Researcher: The target is an SCP domain-containing protein from Agaricomycetes.

Target sequence: MDQVLAGHNRARAKYGARPLTWNSNLYPGTVQWAKQCKFQHSNSQGRYGENLAAGSGNFGFPNALELWMDEANNHPGFSPATGHFTQVVWKSTTSVACAIADCPAGTIFPQPSRFVVCRYAPPGNVQGQFPQNVGRHV

Starting nanobody, numbered sequentially: QVQLVESGGGLVQPGGRLRLSCAASGFTLDFDLMQWYRQSPGTERELVAAILSDGRITDYGDSVKGRFTISRDNAKTTVYLEMNSLKPEDTATYYCSAHLGNNQYWGRGTQVTVSS

The predicted pose of the binder on its target:
Amino acid sequence: MDQVLAGHNRARAKYGARPLTWNSNLYPGTVQWAKQCKFQHSNSQGRYGENLAAGSGNFGFPNALELWMDEANNHPGFSPATGHFTQVVWKSTTSVACAIADCPAGTIFPQPSRFVVCRYAPPGNVQGQFPQNVGRHV
Amino acid sequence: QVQLVESGGGLVQPGGRLRLSCAASGFTLDFDLMQWYRQSPGTERELVAAILSDGRITDYGDSVKGRFTISRDNAKTTVYLEMNSLKPEDTATYYCSAHLGNNQYWGRGTQVTVSS
């Protein structure tokens, strides 16, 4: 919880977005989804945004956040290539819950892995709203 | 509709090399997980290599580590499997898989045969 909020809010401050709070209502479902060890988005039905990351070995939330934020450096503009970054810094999103699951070999990766799932409310990445919700780096 | 097409399989001698390609059509397959599986008759499908969407995270099964390399060209929406120092045990049908949104997609497979 603290590591998730600190990481998100440090990134959000760089892009002019207000701090997130923890979403205790989303957290149980986020845990259940992470434990499925399927690298797929859940069916949110518009209720939340969702970021996924995975890695073998000692992969955790800081590693996931680094992958997501690096999208801004490697793929300029608002595109599928930057969808994780834009959700992290989405101005109208107010809350987040993240979970990590240990996943067996042969599920996501050939080796045992850790699967990070974050859910955001209100959902970001709404088509047509990127300019007002994704700020410039300050 | 998403379609994955593998190519680059064939017959090769032990110690040889092949490069498999997995090309997407009908939709862009950026930002998710892409995987290579293989299967010999009478066995379960084995996950041998995986690459996350931006190419920074890759992983390999013990039986192929050091010999196979997975890579991705997002501009062409293509995933490659470079296979070096091939062994008879690598003989299998190789399938690529992609995770996009709520779905997992599979290619039709390409045959790799390593025989002296």

Modeller: Every structure and outcome here is computed, with no binding measurements behind it.

Researcher: What does D59F do? The binder's D59, in CDR2, lies against target F109, P110 and Q111 and hydrogen-bonds to the Q111 backbone.

Modeller: The mutant ranks far lower, and no reliable binding arrangement emerges. Phenylalanine cannot make that hydrogen bond, and its ring may crowd the target loop.

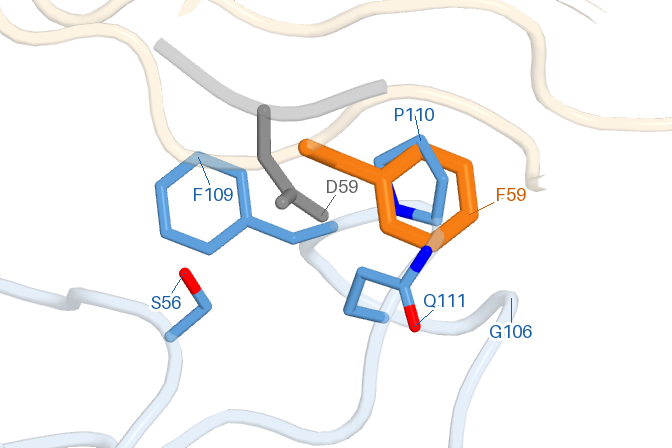
D59F overlaid on the earlier pose near target F109, P110 and Q111, with the old side chain gray, the new one orange and the target blue. Each close-up shows one of several predicted models, with close polar atoms joined by dashes; a bond that most other predictions lack is treated as absent in the text.

Researcher: And L52F+I57M+D59E, all in CDR2? Binder L52 touches target F39, A54 and F109, I57 touches L67 and F109, and D59 holds Q111.

Modeller: Predicted binding is greatly reduced, with no trustworthy pose. Glutamate keeps the charge but reaches farther, which could spoil the hydrogen bond, though either hydrophobic swap might also be responsible.

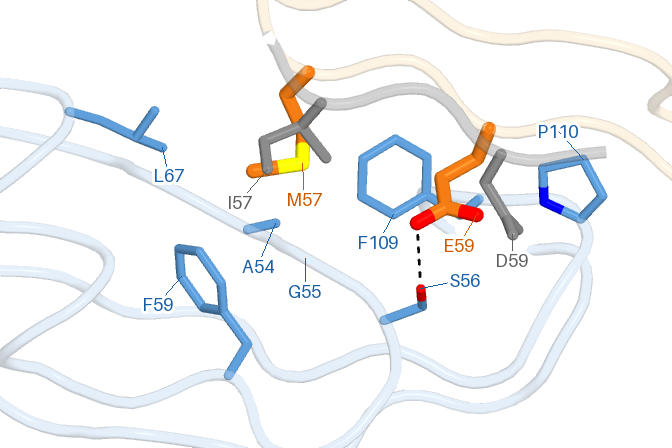
D59E and I57M near target L67, F109 and P110.

Researcher: What about L29S? In CDR1, L29 has no consistent contact with the target.

Modeller: Predicted binding is essentially unchanged. The serine just grazes target A81, so this position probably contributes little. We keep leucine.

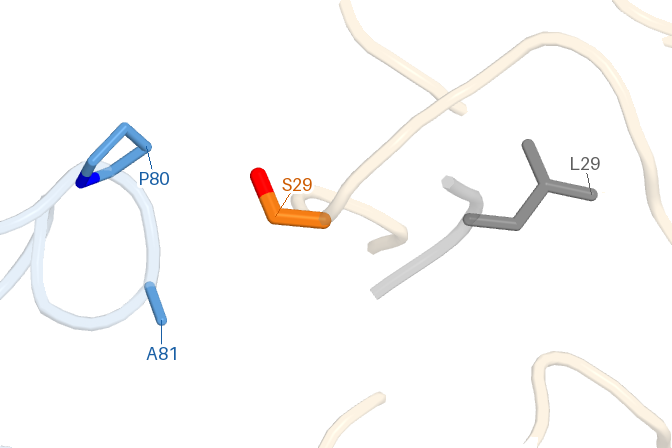
L29S beside target P80 and A81, with the old binder overlaid on the new pose.

Researcher: How does L33E+D59T+G101R fare? L33 in CDR1 rests on target F39, D59 bonds to Q111, and G101 in CDR3 pairs backbone to backbone with target H41.

Modeller: It is a much poorer predicted binder, without a dependable pose. A charge beside an aromatic ring, the lost aspartate and added bulk at 101 are all plausible causes that this mutant cannot separate.

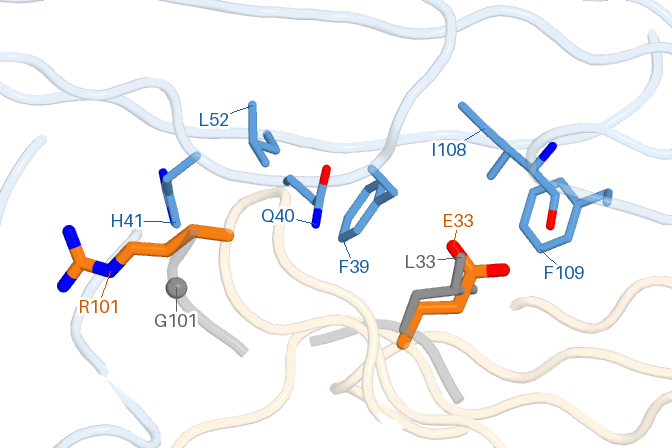
G101R and L33E overlaid on the earlier pose near target F39, H41 and F109.

Researcher: What happens with N102R? This CDR3 asparagine touches target H41, and its backbone hydrogen-bonds to Q40.

Modeller: Predicted affinity rises, and the mutant becomes the working design. Arginine keeps both interactions and extends to target S42 and N43. Its long, polar-tipped side chain probably covers more of this polar loop.

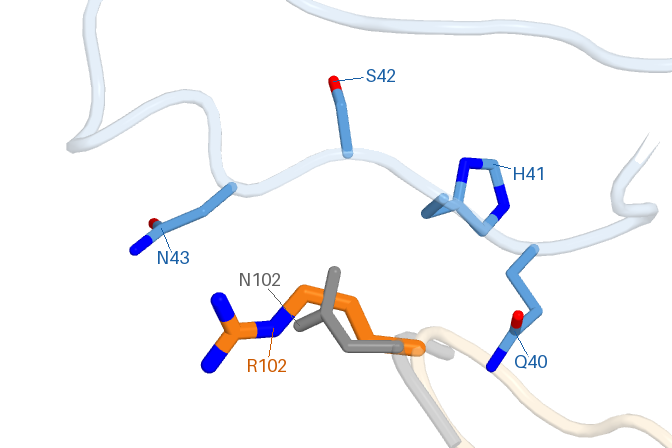
N102R along target Q40, H41, S42 and N43.

Researcher: And D54S, in CDR2, where the aspartate only brushes target N74?

Modeller: It ranks about level with the working design and is not kept. Serine brushes target L67 instead, apparently trading one marginal contact for another.

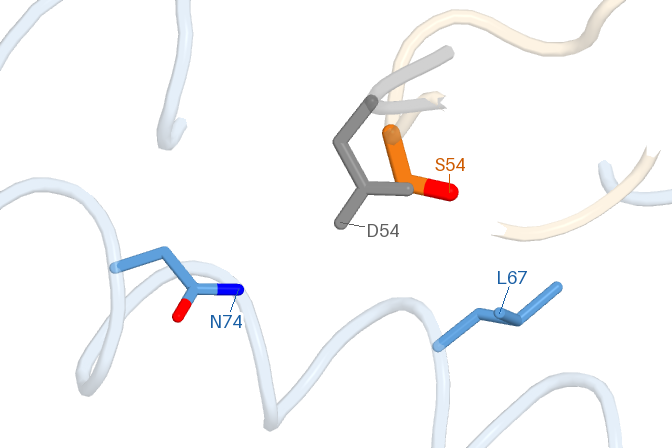
D54S near target L67 and N74.

Researcher: Consider L33F+R56K+R102T. L33 sits on target F39, R56 in CDR2 touches L67 and forms a salt bridge with D70, and R102 runs along Q40 to N43.

Modeller: That ranks far worse, and its placement on the target is uncertain. Phenylalanine adds bulk, lysine changes the geometry available for the salt bridge, and threonine shortens the reach at 102. Any of these could contribute.

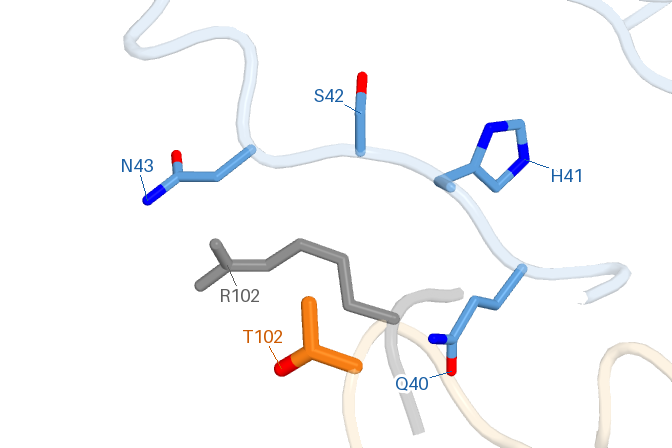
R102T beside target Q40, H41, S42 and N43.

Researcher: What about D30N+G101L+R102T? D30 in CDR1 grazes target A81, G101 bonds to the H41 backbone, and R102 reaches S42 and N43.

Modeller: Predicted affinity falls. N30 makes no stable contact, and L101 keeps the backbone bond, which needs no particular side chain. T102 retains target Q40 and H41 but gives up S42 and N43. That shorter reach is a reasonable suspect, though it isn't isolated here.

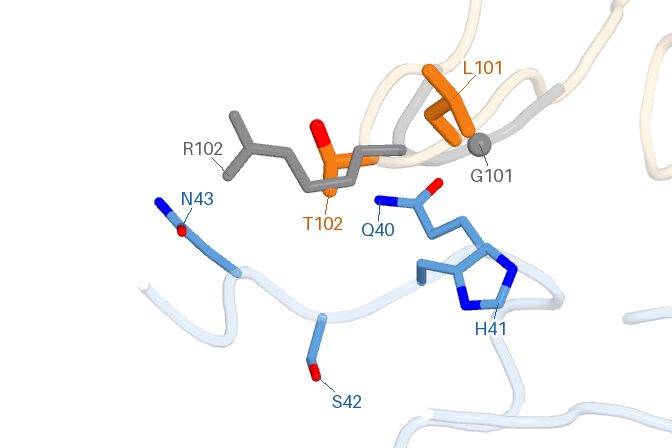
R102T and G101L beside target Q40 to N43.

Researcher: How about D32Y? This CDR1 aspartate lies against target F39.

Modeller: The mutant ranks lower. Tyrosine keeps F39 and adds target H84, while binder R56 leaves target L67 and R102 loses its backbone bond to Q40. The larger ring may shift the fit, but whether those losses cause the drop is unclear.

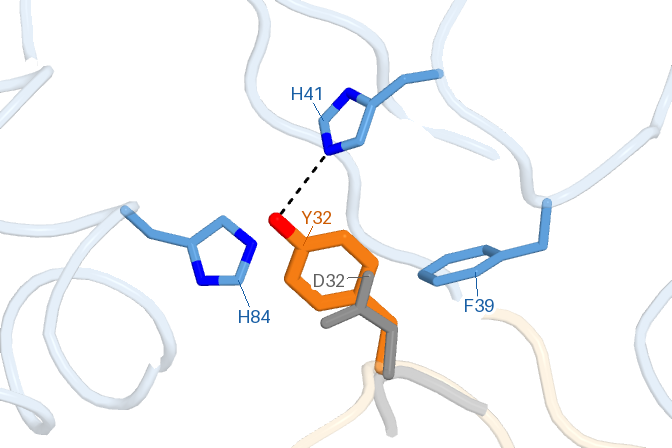
D32Y among target F39, H41 and H84.

Researcher: And D30N+D32Y+D54S? The three aspartates sit by target A81, F39 and N74 respectively, with only D32 in close contact.

Modeller: This is a better predicted binder and becomes the working design, retaining R102. Y32 meets target F39 and H84, and binder H99 gains packing against F39. Neither N30 nor S54 holds a lasting contact. Since D32Y alone ranks worse and D54S alone is neutral, the credit goes to the combination. Removing several negative charges may help the tyrosine settle, but the contacts don't establish that.

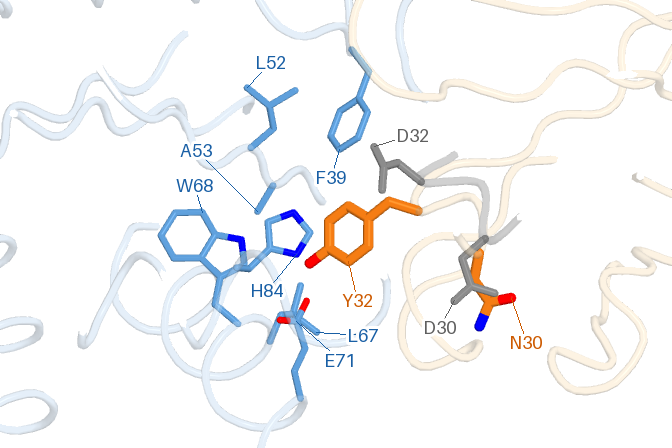
D32Y and D30N with target F39, W68, E71 and H84.

Researcher: What does L52Y+D59M+R102E do? Binder L52 touches target F39, D59 still holds Q111, and R102 covers H41 to N43.

Modeller: Predicted affinity falls steeply, and no convincing pose remains. The mutant enlarges a hydrophobic contact, removes the aspartate's hydrogen bond and reverses a charge, so the blame can't be assigned.

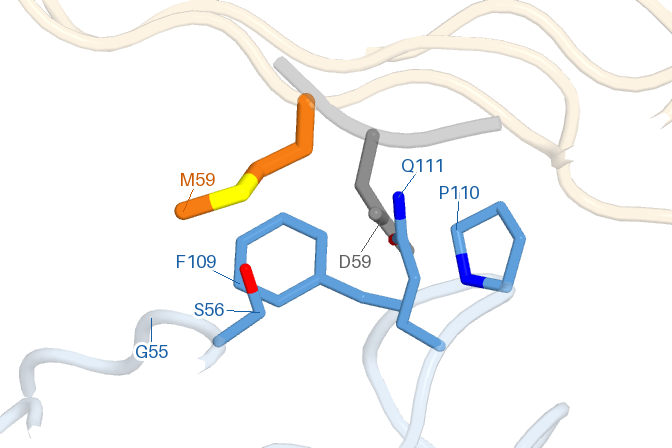
D59M near target F109, P110 and Q111.

Researcher: And R102L by itself, replacing the arginine on target H41, S42 and N43?

Modeller: Predicted binding is reduced. Leucine touches the same residues and even restores the backbone bond to Q40, so the contacts don't explain it. Perhaps a purely hydrophobic side chain suits this polar surface less well.

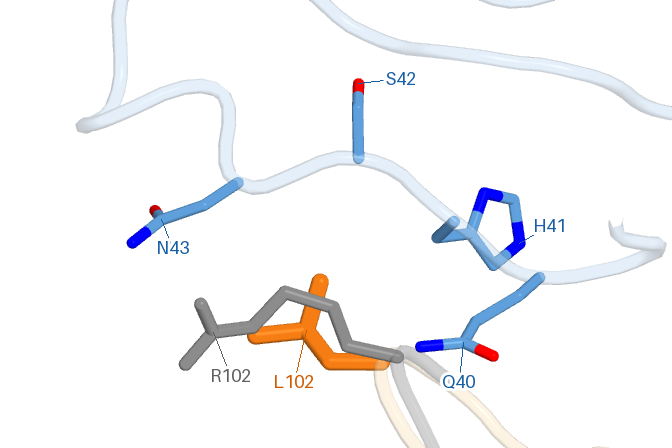
R102L along target Q40 to N43.

Researcher: What of D59Q, at the aspartate that meets target F109, P110 and Q111?

Modeller: It ranks much worse. Glutamine stays on F109 but hydrogen-bonds to target S56, abandoning P110 and Q111. Polarity alone seems insufficient, and aspartate's short reach and charge may both matter.

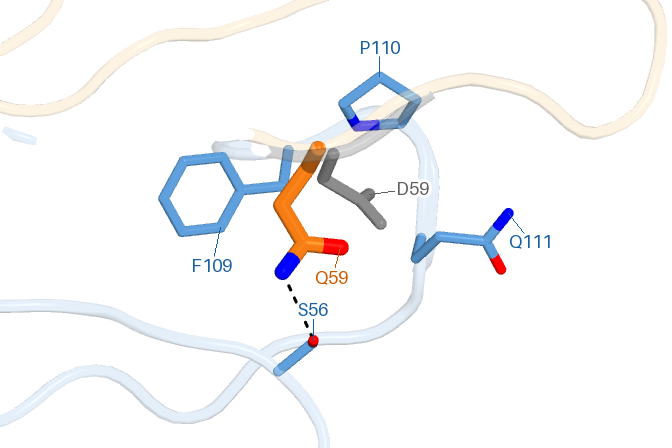
D59Q among target S56, F109, P110 and Q111.

Researcher: And L33R? In the working design, L33 contacts both target F39 and F109.

Modeller: Predicted binding is sharply reduced, with no credible pose. A long, charged side chain probably fits badly where leucine nestles against those rings.

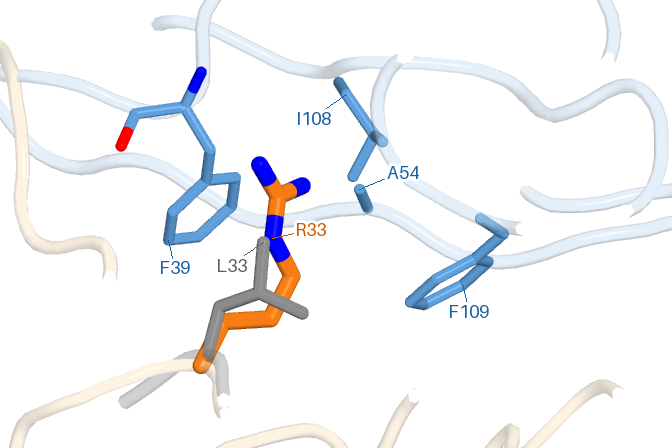
L33R overlaid on the earlier pose near target F39, I108 and F109.

Researcher: How does D59L do, replacing the aspartate on target F109, P110 and Q111?

Modeller: It is a far poorer predicted binder and finds no settled position. Leucine is close to aspartate in shape but cannot bond to the Q111 backbone, suggesting that packing alone is not enough here.

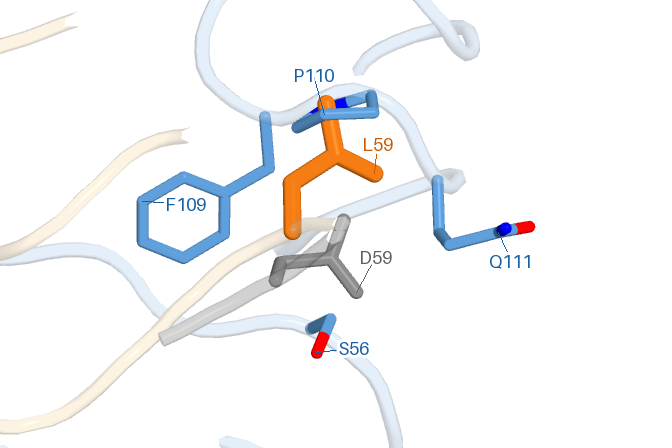
D59L overlaid on the earlier pose near target F109, P110 and Q111.

Researcher: What about R102K, where arginine spans target H41, S42 and N43?

Modeller: The mutant ranks lower. Lysine keeps H41 and N43 but loses S42. Positive charge alone appears insufficient, and arginine's broad, flat guanidinium group may lie better along this loop.

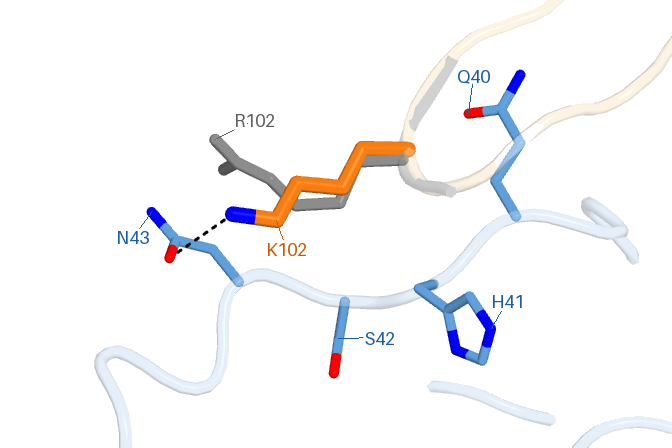
R102K along target Q40 to N43.

Researcher: Which design comes out best overall?

Modeller: The one carrying D30N+D32Y+D54S+N102R. It ranks far higher than the starting nanobody, and its interface is predicted with confidence.

Its sequence: QVQLVESGGGLVQPGGRLRLSCAASGFTLNFYLMQWYRQSPGTERELVAAILSSGRITDYGDSVKGRFTISRDNAKTTVYLEMNSLKPEDTATYYCSAHLGRNQYWGRGTQVTVSS

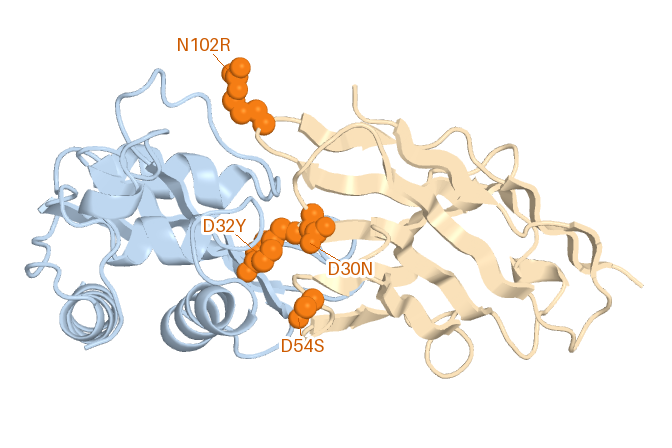
The final complex, with the target pale blue, the binder pale orange and the changed side chains as orange spheres.

Researcher: So what does this target want from a binder?

Modeller: The predictions favor hydrophobic cover for target F39 and F109. Binder L33 touches both, Y32, L52 and H99 meet F39, and L47, A50 and I57 meet F109. Hydrogen bonds surround that patch: binder Q35 to target I108, D59, Y60 and D62 to Q111, H99 to F39, and G101 to H41. Many of these positions are never varied alone, so their importance is inferred from the structure.

The clearest preference is aspartate at binder position 59, where every mutant replacing it ranks far worse. At 33, the predictions favor keeping leucine and avoiding a charged residue such as arginine. At 102, they favor arginine along target H41 to N43 over asparagine, leucine or lysine. Positions 29 and 54 tolerate serine. Tyrosine at 32 is favored only in company with N30 and S54, so an added contact is best judged together with the changes around it.